Engineer: The target is an IrrE N-terminal-like domain-containing protein from Corynebacterium, and the binder is a nanobody, with each chain numbered sequentially.

Target sequence: MGWLSPRAKGGWFPQHDLILLAPGLHPVEELCTLAHELGHATLGHTTHENGWFAQRQERAADRWAARMLISPVEYELAERLHGTHLGGIAHELGVTTHILATWQGLYERTHVRRPAPPPPMR

Starting nanobody: EVQLVESGGGLVQPGGSLTLSCAASGFTFRIIFEAWYRQAPGKKRELVAGIFDDGTTEYMDSVKGRFTISRDNAKNSVYLQMNSLRAEDTAVYYCATFYFLGRLRGGRYLYLLWGQGTLVTVSS

The two are predicted to dock like this:
Amino acid sequence: MGWLSPRAKGGWFPQHDLILLAPGLHPVEELCTLAHELGHATLGHTTHENGWFAQRQERAADRWAARMLISPVEYELAERLHGTHLGGIAHELGVTTHILATWQGLYERTHVRRPAPPPPMR
Amino acid sequence: EVQLVESGGGLVQPGGSLTLSCAASGFTFRIIFEAWYRQAPGKKRELVAGIFDDGTTEYMDSVKGRFTISRDNAKNSVYLQMNSLRAEDTAVYYCATFYFLGRLRGGRYLYLLWGQGTLVTVSS
Repeated sequence: MGWLSPRAKGGWFPQHDLILLAPGLHPVEELCTLAHELGHATLGHTTHENGWFAQRQERAADRWAARMLISPVEYELAERLHGTHLGGIAHELGVTTHILATWQGLYERTHVRRPAPPPPMR
Repeated sequence: EVQLVESGGGLVQPGGSLTLSCAASGFTFRIIFEAWYRQAPGKKRELVAGIFDDGTTEYMDSVKGRFTISRDNAKNSVYLQMNSLRAEDTAVYYCATFYFLGRLRGGRYLYLLWGQGTLVTVSS
């Protein structure tokens, strides 16, 4: 089954697995929007009038998109290059800062450890 | 040529089990998310289970605890173990693969590829 998000900057055509995006988006924004809409589609989200349920769906789609767009290895390398400079990290990873922040929340919640220093040679 | 080949479908009694397989071939790029979808007659296609390249999984509520998705990255294959099957699980099951083409900073494109489908029938 596909999904349709009539409020989005694009549309979804379930029988054809198509998502349409608004014209003129910056390529990074376009990719992140696409991944977000695919998150709705993949998770089976539908239009809801209940704001609480709709907000949960938006957060879930963001989390799905973040996992699609950012790998832990690439993130760790970008963080080493840019420190805590979110704009630099997001640029390096080719994502919006919104998606980066979403991913960082997932990363911290899963308690993924940073690589330990090499053990001393003894 | 990029291809997805499903197998493992068939006829099974309620309470039975099946294992679906999806083998990917012809890929020269990293697959990020692989999933099983299903479509029953007269119904919309819906996600059953998916798995990210880091092993994180997603399941629809009605299959949690009964179905398990797993991946063998060395074989580019994804499996769906289906236990405690019910009549409502009857559907054509499709393997789907999400992947990127393009450069990380230079504008990646996200693609979705479907297999041909494998029929699962749960009936007495």

Where do they meet?

Analyst: At a mostly helical site, where target Leu38, Trp64, Met68 and Leu69 offer hydrophobic surface alongside polar Thr42 and charged Arg67, Glu74 and Glu92. All structures and binding effects here are computed, with no experimental test.

Engineer: What does Phe100Leu, in the binder's CDR3, do to the interaction?

Analyst: It is predicted to tighten it. Phenylalanine touches target Met68 and Leu69, while leucine keeps Leu69. Binder Phe33 also loses Met68, but binder Leu47 and Leu110 reach target Leu43 and Ala35, respectively. The smaller side chain may let its neighbors settle. This variant becomes the parent sequence.

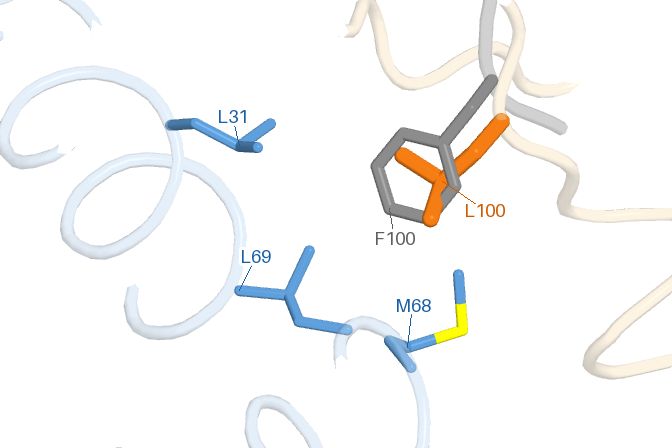
Phe100Leu, with the old side chain gray, the new one orange, and target Leu31, Met68 and Leu69 blue. Throughout, dashed lines are the polar contacts of just the one model drawn; the text follows the consensus of the predictions, so the two can differ.

Engineer: Is Ile32Val/Phe33Leu, in CDR1, worse at binding than the parent sequence?

Analyst: Yes, it is predicted to be worse. Position 32 still meets target Met68, but position 33 keeps target Trp64 and loses Thr42. The binder shifts, gaining some contacts but breaking its Asp54 salt bridge to target Arg67. Either smaller side chain could be responsible.

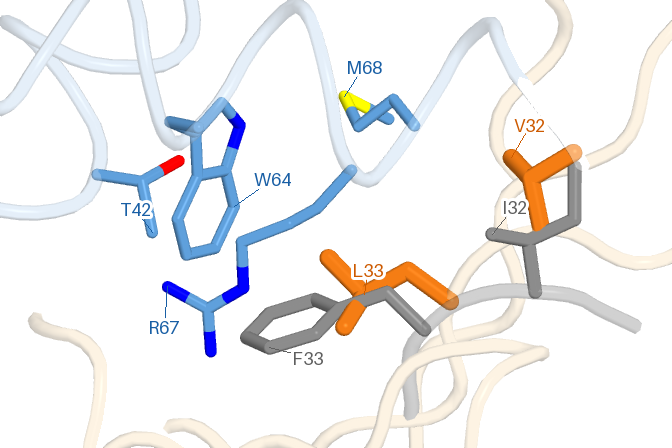
Ile32Val/Phe33Leu with target Thr42, Trp64, Arg67 and Met68.

Engineer: Up, down or flat: how does Thr56Trp/Arg105Lys affect binding?

Analyst: Up, in the prediction. In CDR2, Trp56 gives up threonine's hydrogen bond to target Arg67 but still lies against it, plausibly because aromatic rings attract positive charge. In CDR3, Lys105 preserves the salt bridge to target Glu92 and adds contact with His91. Both mutations carry forward.

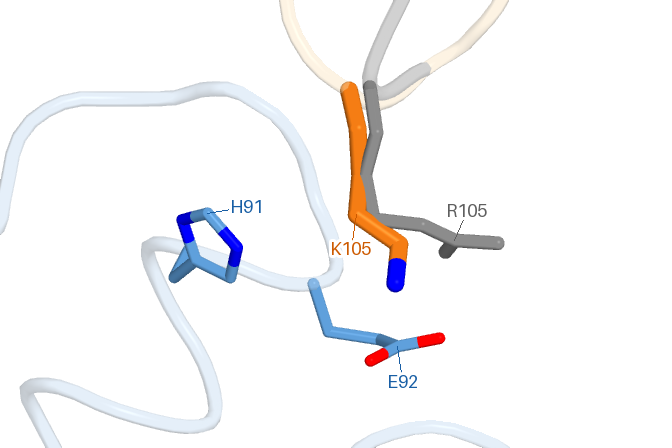
Arg105Lys with target His91 and Glu92.

Engineer: What does Phe98Leu, in CDR3, do to the interaction?

Analyst: It greatly loosens the modeled interaction. Leucine touches target Trp64 and Met68 just as phenylalanine does, while binder Leu110 trades target Leu38 for Leu31 and Leu34. The contacts hardly explain so large a loss; perhaps a ring fills this space better.

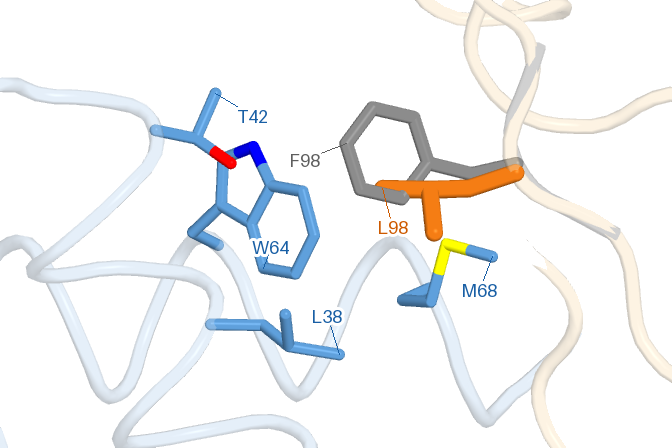
Phe98Leu with target Leu38, Thr42, Trp64 and Met68.

Engineer: Does Leu104Gly/Arg108Trp, also in CDR3, bind worse than the parent sequence?

Analyst: Yes, it is expected to be far worse, and no reliable placement emerges. In the parent sequence, Leu104 rests on target Glu74 and Leu93, while Arg108 touches target Leu31 and hydrogen-bonds to the backbone of Leu69, Leu93 and Gly94. Glycine removes a side chain and tryptophan probably cannot reproduce those bonds, but their effects are not separated.

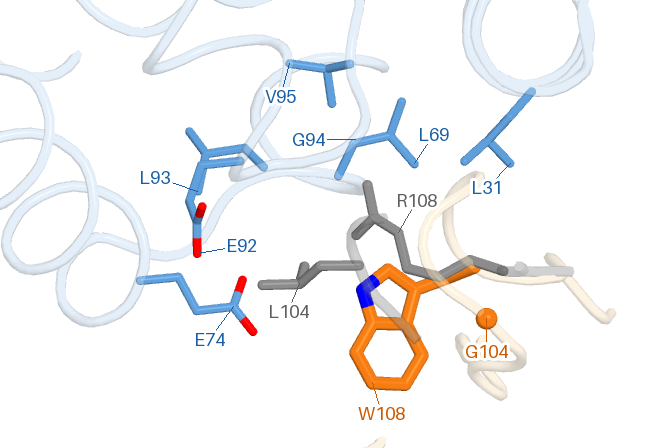
Leu104Gly/Arg108Trp with target Leu31, Leu69, Glu74, Leu93 and Gly94.

Engineer: Is binding up, down or flat with Trp56Thr/Lys105Asn?

Analyst: Sharply down, as computed. Thr56 regains its hydrogen bond to target Arg67, but the short, neutral Asn105 loses target His91 and the Glu92 salt bridge. Binder Leu104 also leaves target Glu74. Removing the ring and removing the charge may both contribute.

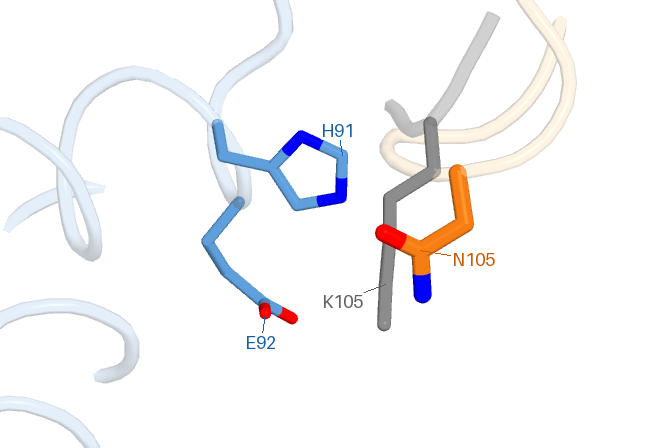
Lys105Asn with target His91 and Glu92.

Engineer: What happens to the interaction with the reversion Leu100Phe?

Analyst: It is predicted to loosen. Here either residue reaches target Met68 and Leu69. With phenylalanine, however, binder Leu110 loses target Ala35 and Met68, and binder Arg108 loses its bond to the backbone of target Gly94. The ring seems to disturb its neighbors, and leucine stays.

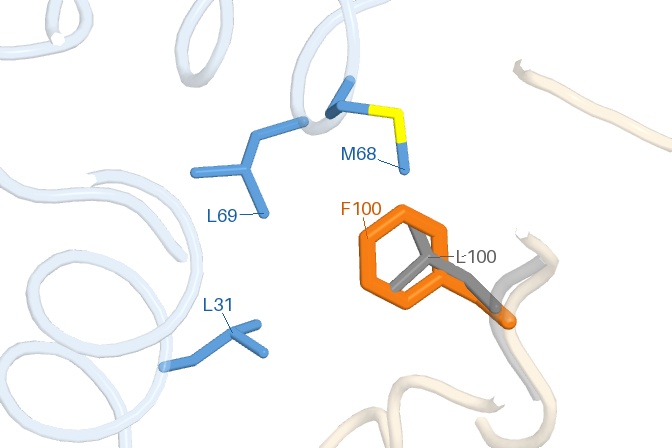
Leu100Phe with target Leu31, Met68 and Leu69.

Engineer: Is the CDR2 variant Phe52Ile/Trp56Lys a worse binder than the parent sequence?

Analyst: Yes, much worse by prediction, with no trustworthy bound structure. Binder Phe52 normally covers target Trp64, Arg67 and Met68, and binder Trp56 also meets Arg67. Both rings disappear, and lysine might repel that arginine, though neither mutation can be singled out.

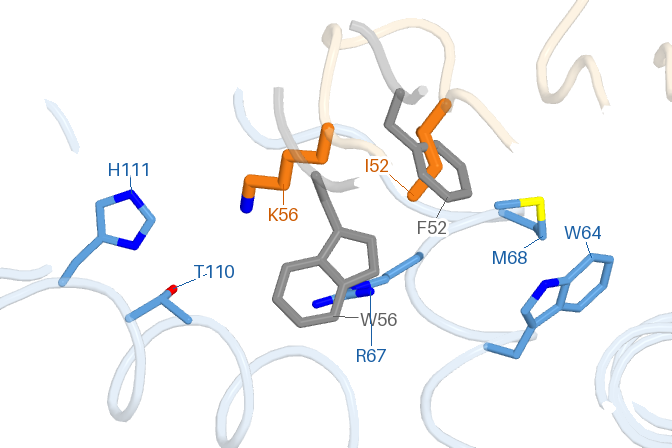
Phe52Ile/Trp56Lys with target Trp64, Arg67 and Met68.

Engineer: Up, down or flat for Lys105Arg?

Analyst: Essentially flat in predicted binding, so lysine stays. Arginine keeps the salt bridge to target Glu92 and hydrogen-bonds to His91 instead of resting against it. Either positive residue seems to serve, which points to Trp56 as the source of the earlier paired gain.

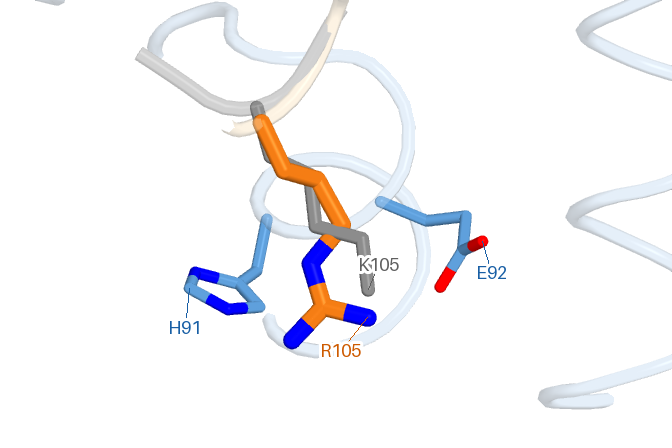
Lys105Arg with target His91 and Glu92.

Engineer: What does Phe52His do to the interaction?

Analyst: It loosens it in the model. Histidine retains target Trp64 and Arg67 but loses Met68, which also exchanges contact with binder Leu110 for Phe33. A smaller, more polar ring probably suits this hydrophobic patch less well.

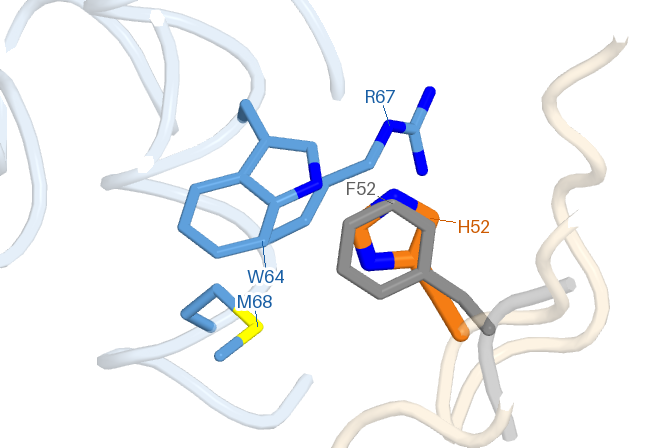
Phe52His with target Trp64, Arg67 and Met68.

Engineer: Is Phe52Trp/Leu104His worse at binding than the parent sequence?

Analyst: Yes, computed binding is weaker. Both positions keep their partners, and His104 even adds a hydrogen bond to target Glu74, although binder Glu58 loses target Leu43. The contacts give no clear cause; extra bulk at 52 or polarity at 104 could matter.

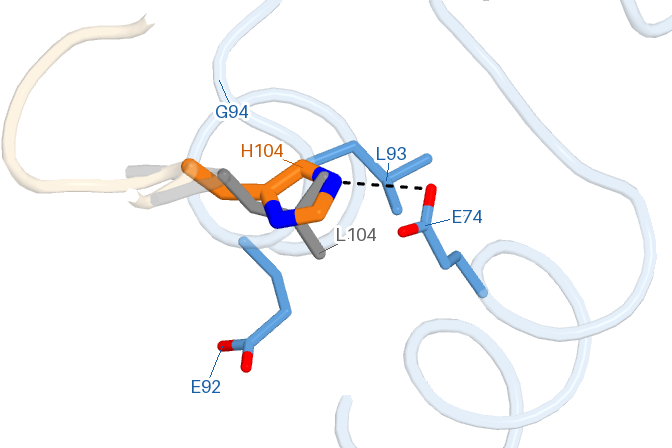
Leu104His with target Glu74, Glu92, Leu93 and Gly94.

Engineer: Does Trp56Gln send binding up or down, or leave it flat?

Analyst: Down, according to the prediction. Glutamine still lies against target Arg67, while binder Leu110 loses target Met68. Together with the threonine comparison, this suggests that the arginine prefers a broad aromatic face to a polar side chain here.

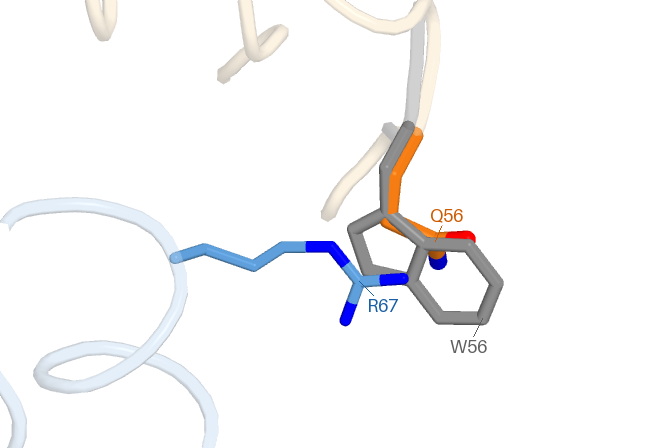
Trp56Gln with target Arg67.

Engineer: How does Ile32Pro/Phe98Tyr change the interaction?

Analyst: It is expected to tighten it. Tyr98 keeps target Trp64 and Met68, adds Leu38 and hydrogen-bonds to Thr42, presumably through its hydroxyl. Pro32 retains target Met68 and may stiffen CDR1, where binder Arg30 now touches target Ser71 and bonds to the backbone of Arg67 and Met68. Binder Arg108 loses its bond to target Gly94. Both mutations enter the parent sequence, their individual contributions unknown.

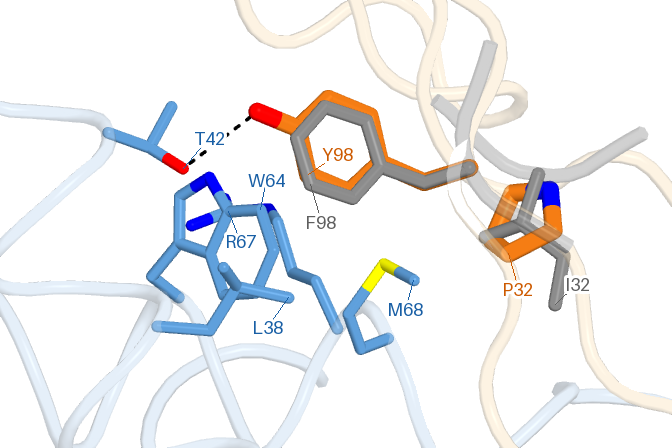
Ile32Pro/Phe98Tyr with target Leu38, Thr42, Trp64, Arg67 and Met68.

Engineer: Does Phe52Asn/Glu58Ile, in CDR2, bind worse than this parent sequence?

Analyst: Yes, far worse in the model. Asn52 loses target Trp64 and Met68 and only grazes Arg67, while Ile58 keeps little of glutamate's contact with target Leu43. Binder Trp56 reaches target Trp64, apparently without compensating. Losing the ring is a plausible cause, but position 58 may contribute.

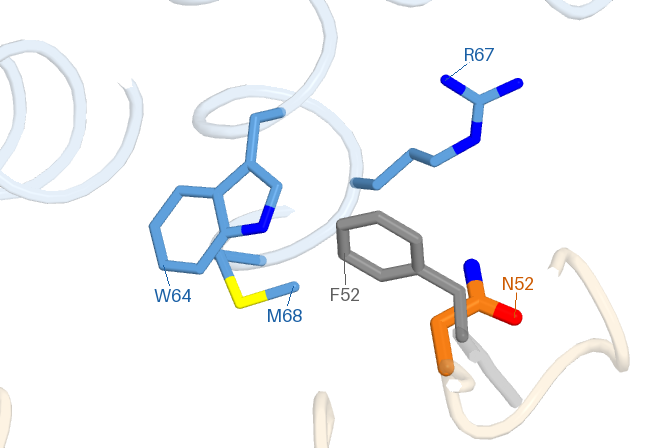
Phe52Asn with target Trp64, Arg67 and Met68.

Engineer: Up, down or flat with Leu110Tyr, in CDR3?

Analyst: Predicted binding goes steeply down. Tyrosine keeps target Leu38 and Met68 and adds Leu31, Leu34, Ala35 and Leu69. Yet binder Leu104 leaves target Glu74 and Leu93, and binder Lys105 loses its packing against target Glu92. The larger ring may displace the loop, at a cost that a new salt bridge from binder Arg103 to target Glu74 does not repay.

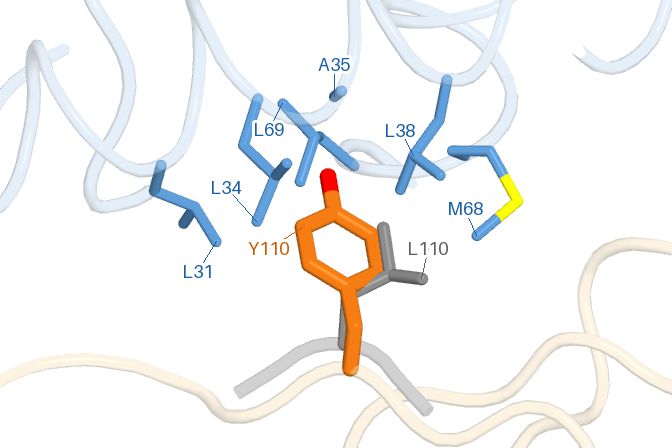
Leu110Tyr with target Leu31, Leu34, Ala35, Leu38, Met68 and Leu69.

Engineer: Which design is best overall?

Analyst: Ile32Pro/Thr56Trp/Phe98Tyr/Phe100Leu/Arg105Lys, predicted to bind far better than the start, with a confidently modeled interface.

Its sequence: EVQLVESGGGLVQPGGSLTLSCAASGFTFRIPFEAWYRQAPGKKRELVAGIFDDGWTEYMDSVKGRFTISRDNAKNSVYLQMNSLRAEDTAVYYCATYYLLGRLKGGRYLYLLWGQGTLVTVSS

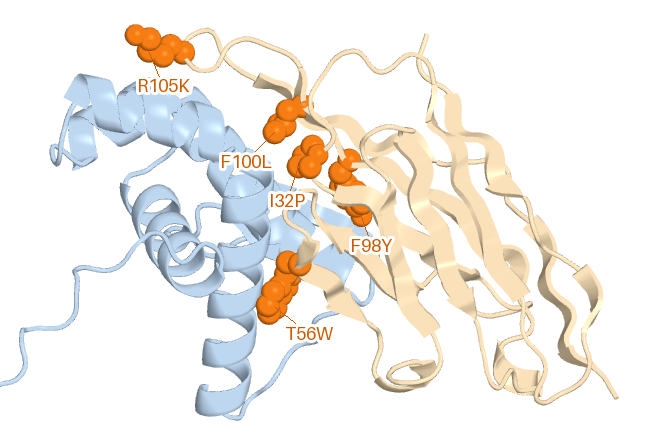
The final complex, with the target pale blue, the binder pale orange and side chains that differ from the start as orange spheres.

Engineer: What does this target want from a binder?

Analyst: The predictions favor aromatic side chains around target Trp64, Arg67 and Met68: binder Phe52, Trp56 and a ring at 98, best seen as Tyr98 alongside Pro32. They favor leucine at binder positions 100 and 110, and lysine or arginine at 105 facing target Glu92. Binder Phe33, Leu104 and the backbone-binding Arg108 look worth keeping, though that evidence comes from paired mutations.

They disfavor smaller side chains at binder positions 52, 56 and 98, bulky rings at 100 and 110, and probably loss of the charge at 105. Added contacts seem to help little when they pull neighboring residues off the target.